This target is a DUF3849 domain-containing protein from bacteria; the label marks a domain whose function is unknown. The sequence may be only one domain of the full protein.

Target: MKDTTPIYFHSAAYAHEHGELNQYHASHKANIACREAIEQAIADNYRDNRLGPACVQQVLQKFDPGRIFYVLANTVRQKDHDGRISRDNKAWAQTVPVCEDKDGFGYDRNVCFAVDRCNPGLTDLFLSQARRECAPAQEQKPSVRDSLNKNAGQQAHSDRTKAKKEPER

The site has two parts. Helices supply a mostly greasy patch (A12, A13, L21, Y24, I32) dotted with the polar or charged H16, N22, H25, H28 and K29, plus R109 from another helix. Beside it, a loop offers D103, F105, G106 and Y107.

The binder is a 67-residue minibinder that meets this site with its first helix, its strands and the loops between them.

Starting design: ELEKYLALIKAVVLEDYGKKVTKEDVEPLKEEDGNKFFEVKLKSGRKLMVAIAPDGFPMAWPVKPVN

The two are predicted to dock like this:
Amino acid sequence: MKDTTPIYFHSAAYAHEHGELNQYHASHKANIACREAIEQAIADNYRDNRLGPACVQQVLQKFDPGRIFYVLANTVRQKDHDGRISRDNKAWAQTVPVCEDKDGFGYDRNVCFAVDRCNPGLTDLFLSQARRECAPAQEQKPSVRDSLNKNAGQQAHSDRTKAKKEPER
Amino acid sequence: ELEKYLALIKAVVLEDYGKKVTKEDVEPLKEEDGNKFFEVKLKSGRKLMVAIAPDGFPMAWPVKPVN
Repeated sequence: MKDTTPIYFHSAAYAHEHGELNQYHASHKANIACREAIEQAIADNYRDNRLGPACVQQVLQKFDPGRIFYVLANTVRQKDHDGRISRDNKAWAQTVPVCEDKDGFGYDRNVCFAVDRCNPGLTDLFLSQARRECAPAQEQKPSVRDSLNKNAGQQAHSDRTKAKKEPER
Repeated sequence: ELEKYLALIKAVVLEDYGKKVTKEDVEPLKEEDGNKFFEVKLKSGRKLMVAIAPDGFPMAWPVKPVN
């Protein structure tokens, strides 16, 4: 059964303050489950310094590309200084909106779903393979609002879009 | 009941914040939306909120200081 949980883009404290803790909880669990599925797929399909062609498809049976890329972009950002992750994937990760979930004690809750049970080089291979296989889905991801903003009708569009999706930017 | 959740509260506070707490540091609060809420007072005087979902999943975050 494929996961359909929406991604929640705010901290636990924000979620509680706004009566959205159940949405935070569901999304956090889906992130962890997706991380586990990625780690399992790598373990199942790694052989002779290569990932088999079924590796990404094994995860796609459980999760849509949006969740997979959210988890992987977070992972790459957590490992930004690691040389085993390619510069191309590091640059890509910066294009994905990942909501930070740090608190005033310095704990970062996003660490819980960073892929970490395999060599970062294998995570890099998985990500490159996933990006190739999901390119049509990724190309469709720019929203209608992004297209409207690009078309330079910029007054009312930015106001409406900005107000709800990311109040901070 | 506090005893039912104490092990989970201790675990999440230790894992996420590196702090050891005892039963006396924990105050149960009211239930909201199926979640059990607890306030945890740390030795520093800072406080954490802990919410435990109906499936047993614990969530924690700092309570903002009043001062």

Everything here is computed: the structures are models, and each verdict on binding is a prediction drawn from how good the modelled interface looks, not from an experiment. Whether any of these designs really binds is unknown. Each change is tried on the running best, which at first is the starting design.

### Trial 1: E32R/A51T

True or false: compared with the running best, E32R/A51T changes binding to the target very little.

Prediction: False; binding deteriorates, and by a lot. In the running best, E32 sits in a loop and only grazes the target's H16, while A51, on strand 3, only grazes L21. The variant's pose is too uncertain to read new contacts from. Such light contacts don't explain so large a drop, and the two changes aren't separated.

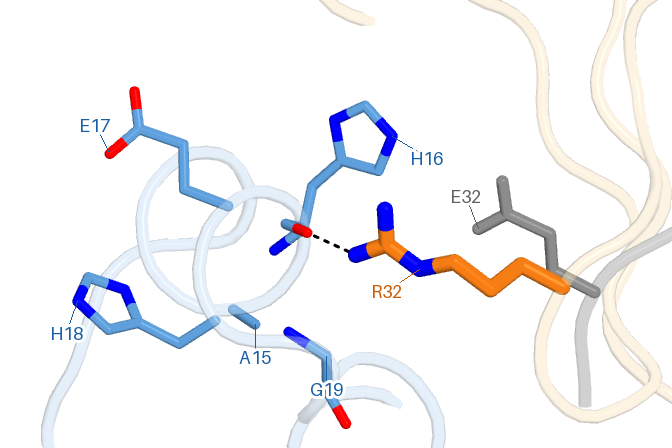
Close-up of E32R, with the old side chain in gray, the new one in orange and target residues including H16 in blue. Throughout, dashed lines are the polar contacts of just the one model drawn; only those that persist from model to model count as bonds in the text.

### Trial 2: A53Y/W61Y

How does the A53Y/W61Y variant stack up against the running best on binding?

Prediction: Far behind it. A53, on strand 3, rests against the target's H25. W61, on strand 4, covers A12, A13, H16 and L21. The model can't settle on a pose with both tyrosines. One likely factor is that tyrosine is smaller than tryptophan and may fill the helical patch less well, but A53Y could be just as much to blame.

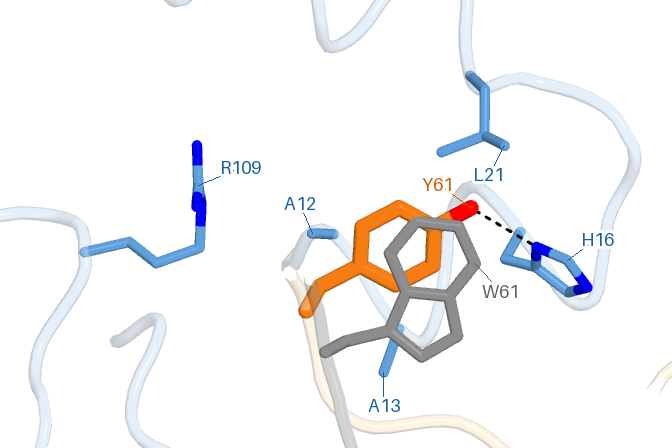
Close-up of W61Y beside the target's A12, A13, H16, L21 and R109.

### Trial 3: A60V

I'm worried A60V might wreck binding. Should I be?

Prediction: No, it should enhance it. A60, on strand 4, makes a hydrogen bond from its backbone to the target's R109. With valine that bond is gone, and V60 only brushes A12. The listed contacts therefore don't explain the gain. The running best now carries V60.

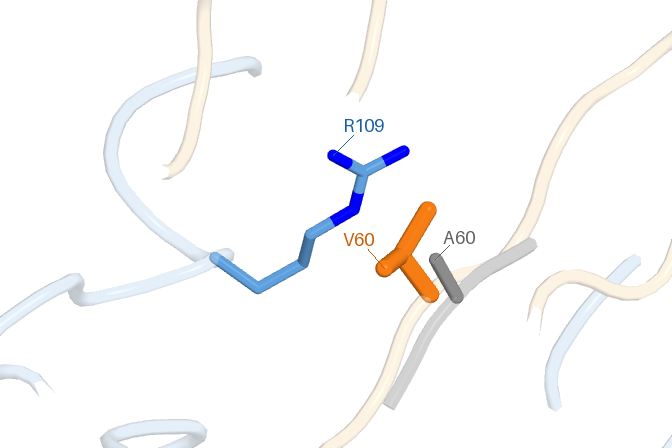
Close-up of A60V near the target's R109.

### Trial 4: G18N/V60A

Would G18N/V60A be a gain or a loss for binding to the target?

Prediction: A loss. G18, in a loop, has no steady contact with the target, and neither does N18. V60A restores the starting residue, which here makes only faint contact with A12 and R109. That fits trial 3, where valine alone was favored over alanine, though G18N may also contribute.

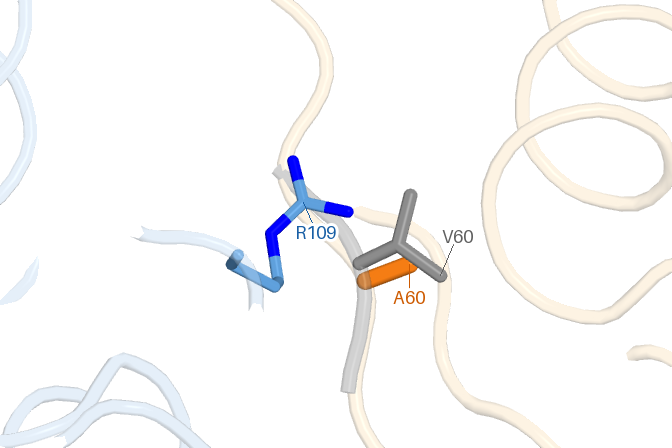
Close-up of V60A near the target's R109.

### Trial 5: D16S/W61S

Evaluate D16S/W61S: better binder, worse binder, or equivalent?

Prediction: Worse binder, by a wide margin. D16, on the first helix, hydrogen-bonds to the target's Y107 and forms a salt bridge with R109, while W61 covers A12, A13, H16 and L21. No reliable pose emerges for the variant. Serine has neither aspartate's charge nor tryptophan's bulk, so both contacts probably suffer, in unknown shares.

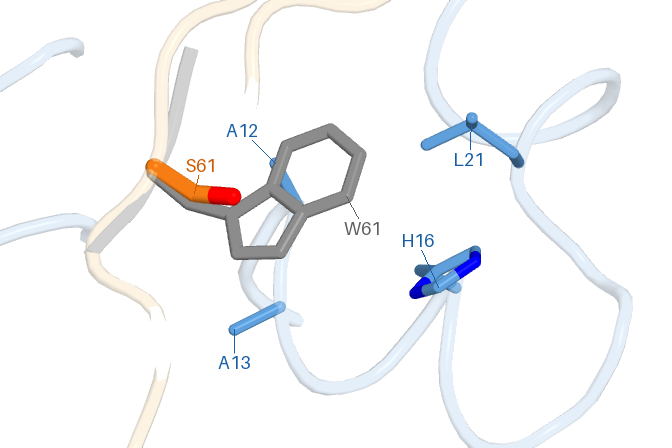
Close-up of W61S, laid onto the earlier design's pose, with the target's A12, A13, H16 and L21.

### Trial 6: F37W/F57H

True or false: compared with the running best, F37W/F57H changes binding to the target very little.

Prediction: False; binding deteriorates sharply. F37, on strand 2, packs against the target's H16 and L21. F57, on strand 4, spans H25, H28, K29 and I32. The variant's pose is unclear. Histidine is more polar than phenylalanine, which may suit the greasy side of this contact poorly, but F37W isn't ruled out as the cause.

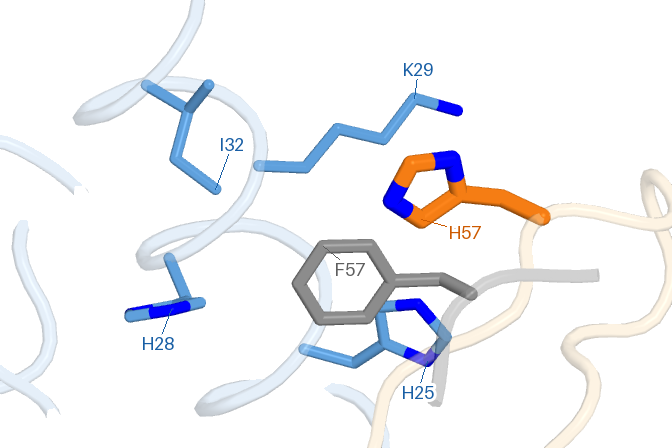
Close-up of F57H with the target's H25, H28, K29 and I32.

### Trial 7: L48F/P62A

How does the L48F/P62A variant stack up against the running best on binding?

Prediction: Behind it. L48, on strand 3, packs on the target's F105; F48 has no steady contact. P62, on strand 4, touches D103 and F105, and A62 keeps both while adding a backbone hydrogen bond to D103. Elsewhere, D16 loses its hydrogen bond to Y107, and Y17 and L42 come away from F105. The thinner cover over F105 is a plausible reason, but the pair can't be untangled.

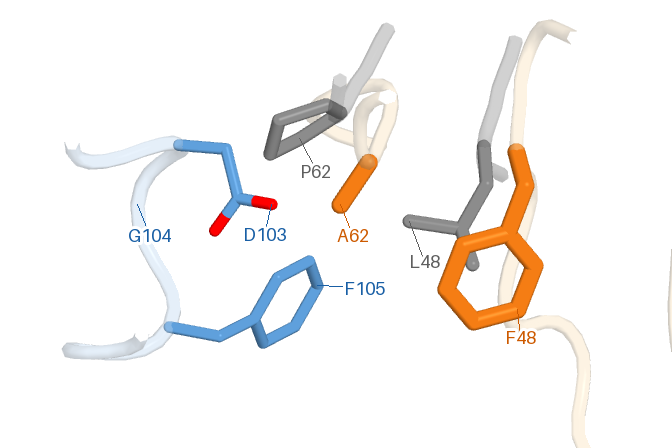
Close-up of P62A and L48F around the target's D103, G104 and F105.

### Trial 8: E32L/R46M

I'm worried E32L/R46M might wreck binding. Should I be?

Prediction: Yes, binding is predicted to worsen. E32's faint touch on the target's H16 disappears with leucine. R46, on strand 3, packs on F105, and M46 still does. The clearest loss is indirect: the binder's L42 no longer packs on F105. That may matter, but neither change can be singled out.

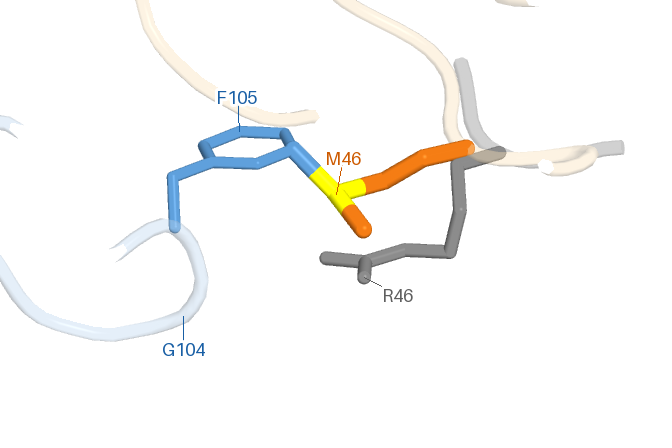
Close-up of R46M with the target's G104 and F105.

### Trial 9: N35V/A53L

Would N35V/A53L be a gain or a loss for binding to the target?

Prediction: A loss, and a large one. N35, in a loop, hydrogen-bonds to the target's N22, and A53 sits against H25. The variant has no dependable pose. Valine's side chain can't hydrogen-bond, so the link to N22 is probably lost, though A53L may do as much harm.

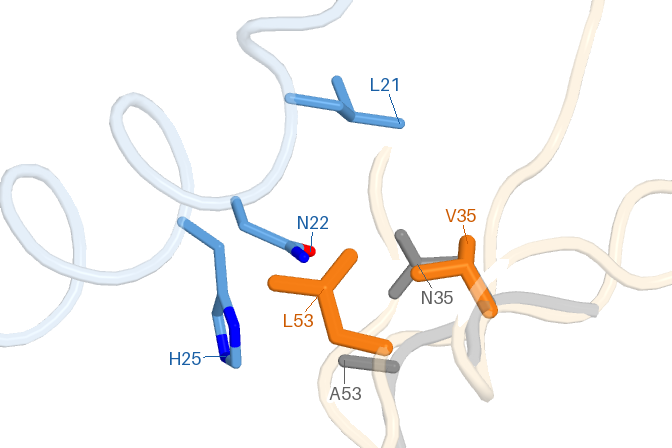
Close-up of A53L and N35V, laid onto the earlier design's pose, with the target's L21, N22 and H25.

### Trial 10: F37T/D55R

Evaluate F37T/D55R: better binder, worse binder, or equivalent?

Prediction: Worse binder, by a large step. F37 packs on the target's H16 and L21. D55, in a loop, hydrogen-bonds to H25 and forms a salt bridge with K29. The model is unsure where the variant sits. Arginine puts a positive charge where a negative one had faced K29, so repulsion is a likely factor, alongside whatever F37T costs.

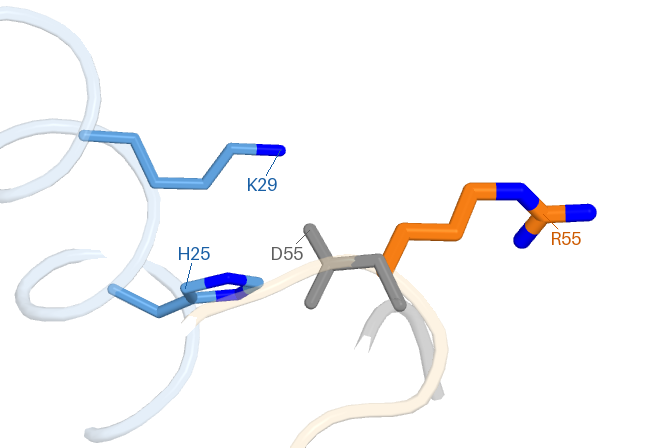
Close-up of D55R, laid onto the earlier design's pose, with the target's H25 and K29.

### Trial 11: D16P/M59F

True or false: compared with the running best, D16P/M59F changes binding to the target very little.

Prediction: False; binding deteriorates greatly. D16 bonds with the target's Y107 and R109, and M59, on strand 4, packs on L21, Y24 and H25. The new pose can't be trusted. Proline has no charge to keep the salt bridge with R109, which may be part of the story; the effect of M59F can't be told apart.

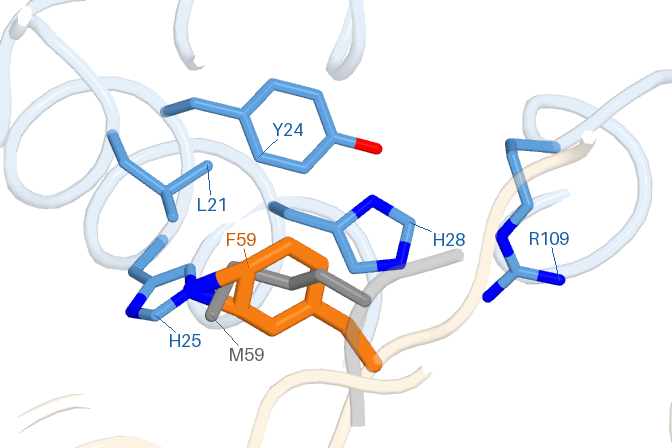
Close-up of M59F with the target's L21, Y24, H25, H28 and R109.

### Trial 12: V12I/M59F

How does the V12I/M59F variant stack up against the running best on binding?

Prediction: Far behind it. V12, on the first helix, has no steady contact with the target, and I12 has none either. M59 packs on L21, Y24 and H25, whereas F59 packs on Y24 and H28. Phenylalanine's rigid ring may fit this spot less well than methionine's flexible chain. M59F is the likelier culprit, though the pair wasn't split.

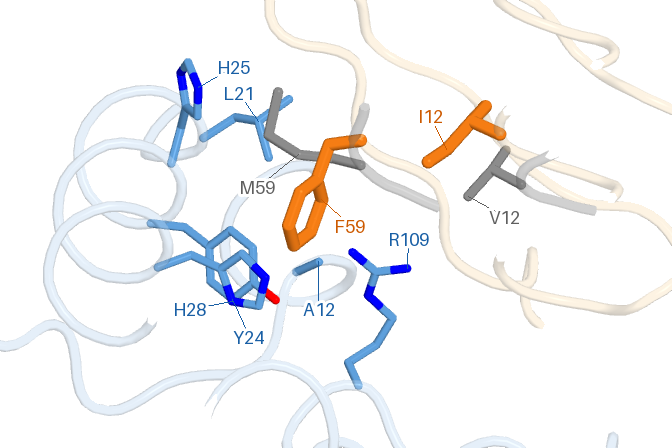
Close-up of M59F and V12I with target residues including L21, Y24, H25 and H28.

### Trial 13: A53E

I'm worried A53E might wreck binding. Should I be?

Prediction: Yes, binding is predicted to worsen, and severely. A53 packs on the target's H25, and with glutamate there the model no longer finds a convincing pose. This is a single change, so the drop belongs to it. A negative charge at this contact is probably what the site tolerates badly.

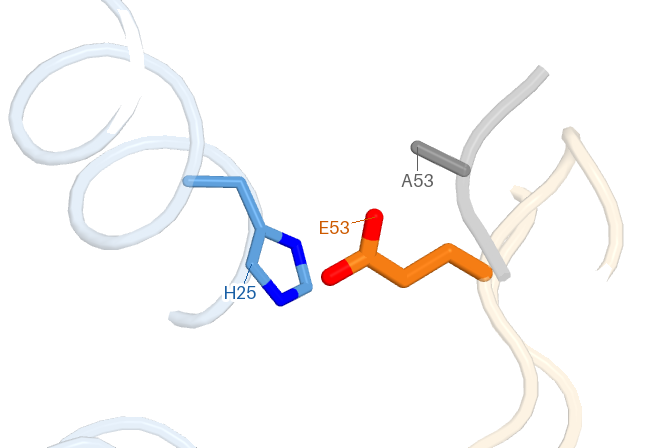
Close-up of A53E beside the target's H25.

### Trial 14: Y17L/A53E

Would Y17L/A53E be a gain or a loss for binding to the target?

Prediction: A loss, again a large one. Y17, on the first helix, hydrogen-bonds to the target's D103 and packs on D103, F105 and Y107; A53 packs on H25. The variant's pose is unclear. Leucine can't replace tyrosine's hydrogen bond, but A53E alone already predicts a large loss, so this trial says little about Y17L.

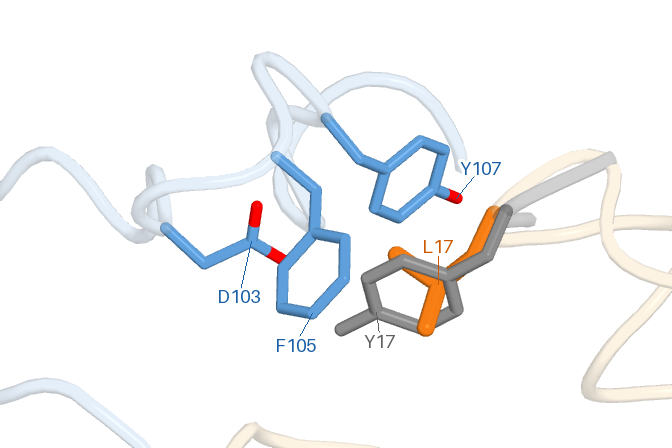
Close-up of Y17L, laid onto the earlier design's pose, with the target's D103, F105 and Y107.

### Trial 15: E15D/A53H

Evaluate E15D/A53H: better binder, worse binder, or equivalent?

Prediction: Better binder. Position 15, on the first helix, has no steady contact with the target before or after. At position 53, histidine keeps the packing on H25 and adds a hydrogen bond to it, a plausible source of the gain. V60 also packs on R109 and P62 on G104, while D16 gives up its contacts with Y107 and R109. The running best now carries D15 and H53, though the two weren't tested apart.

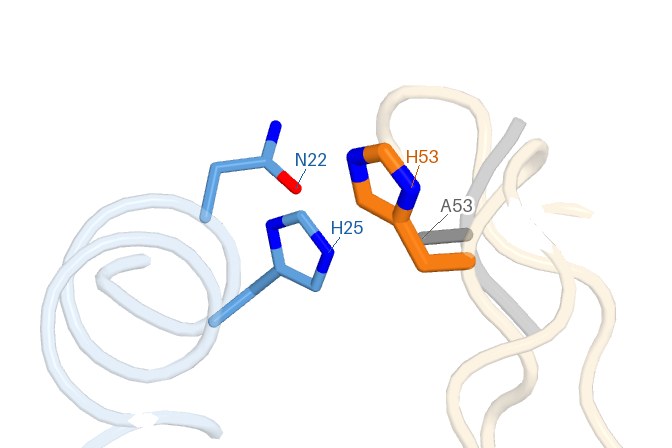
Close-up of A53H with the target's N22 and H25.

### Trial 16: D55E/F57Y

True or false: compared with the running best, D55E/F57Y changes binding to the target very little.

Prediction: False; binding deteriorates by a lot. D55 hydrogen-bonds to the target's H25 and pairs with K29; E55 keeps only the salt bridge. F57 packs on H25, H28, K29 and I32, while Y57 holds on to H25 alone. Tyrosine's added polar group may fit poorly here, but the longer acid may share the blame.

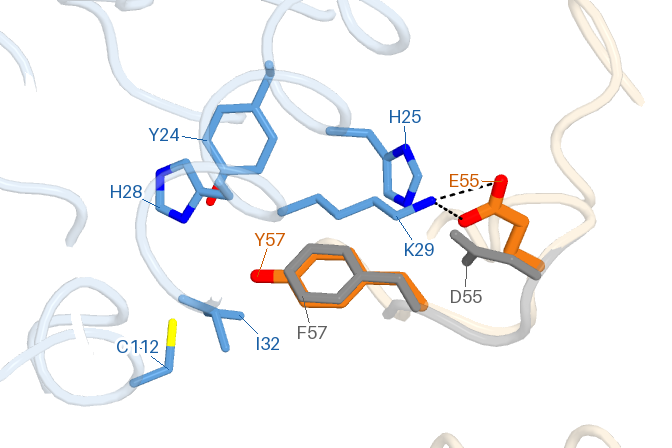
Close-up of F57Y and D55E with target residues including H25, H28, K29 and I32.

### Trial 17: V60S/P62V

How does the V60S/P62V variant stack up against the running best on binding?

Prediction: Ahead of it. V60 packs on the target's R109; S60 instead makes a backbone hydrogen bond to it. P62 packs on D103 and G104; V62 packs on D103 and F105 and adds a backbone hydrogen bond to D103. D16 and Y17 regain contacts with the loop region, while M59 loses L21. The extra backbone bonds plausibly help, with credit shared. The running best now carries S60 and V62.

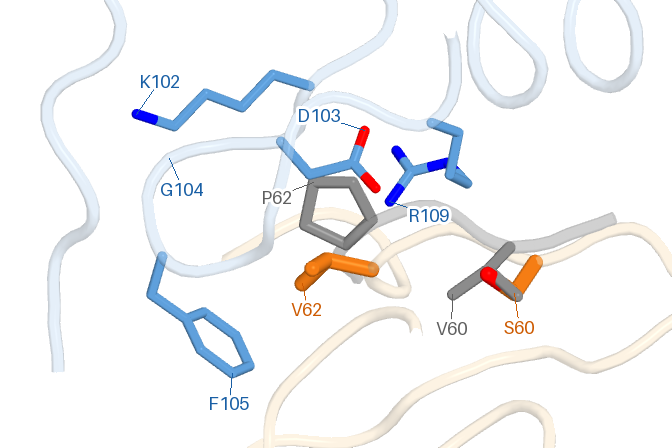
Close-up of P62V and V60S with the target's K102, D103, G104, F105 and R109.

### Trial 18: F57L/V62F

I'm worried F57L/V62F might wreck binding. Should I be?

Prediction: Yes, binding is predicted to worsen dramatically. F57 spans the target's H25, H28, K29 and I32, but L57 reaches only H25 and K29. F62 keeps V62's contacts with D103 and F105, yet D16 and Y17 lose theirs with Y107, R109 and F105. Leucine's smaller, non-aromatic side chain may cover the helices less well, though V62F could also be at fault.

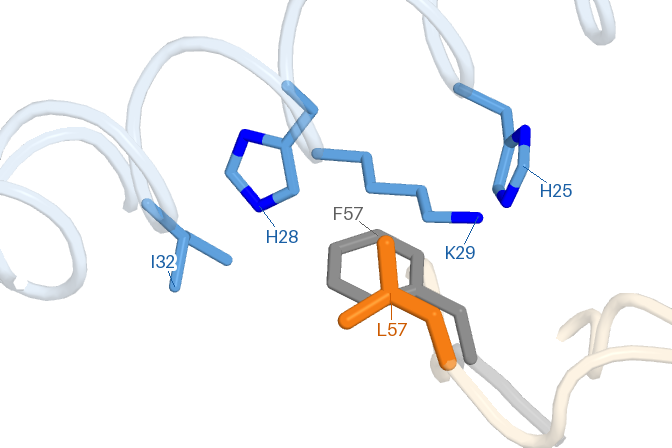
Close-up of F57L with the target's H25, H28, K29 and I32.

### Trial 19: V62G

Would V62G be a gain or a loss for binding to the target?

Prediction: A loss. V62 has a backbone hydrogen bond to the target's D103 and packs on D103 and F105. G62 just skims D103, and D16 and Y17 lose contacts with Y107, R109 and F105 as well. Glycine has no side chain to pack with, the likely reason, and here the change stands alone.

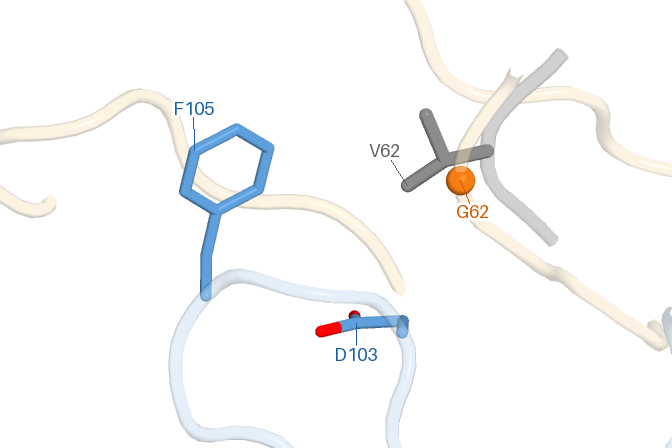
Close-up of V62G with the target's D103 and F105.

### The overall best

The best design is the one from trial 17. It differs from the start by E15D, A53H, A60S and P62V, and is predicted to bind far better.

Final design: ELEKYLALIKAVVLDDYGKKVTKEDVEPLKEEDGNKFFEVKLKSGRKLMVAIHPDGFPMSWVVKPVN

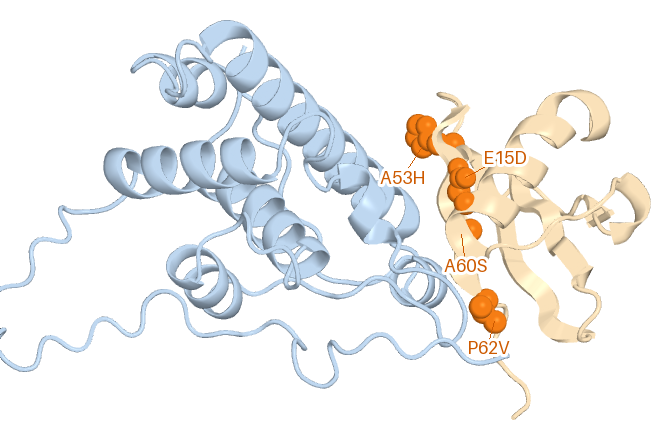
The whole final complex, with the target in pale blue, the binder in pale orange and the side chains that differ from the start as orange spheres.

### What this target wants from a binder

The predictions favor broad, greasy cover over the target's helices: F37 and W61 around H16 and L21, F57 across H25 to I32, and M59 on Y24 and H25. Every replacement tried at these four positions came out far worse, but always in a pair, so the cost of each is uncertain.

Next to that patch, the predictions favor an acid at position 55, specifically aspartate, to meet H25 and K29, and histidine at 53 to bond with H25. Glutamate at 53 is the clearest thing to avoid, since it failed alone. N35 appears useful for reaching N22, though its only replacement was tested with another change.

Along the loop, V62 is the best-supported choice: glycine there was worse by itself, and alanine and phenylalanine lost in pairs. Position 60 favors valine over alanine, and serine did well alongside V62. L42, R46 and L48 surround F105, while D16 and Y17 reach the loop and R109. These look worth keeping, but no trial isolates any of them.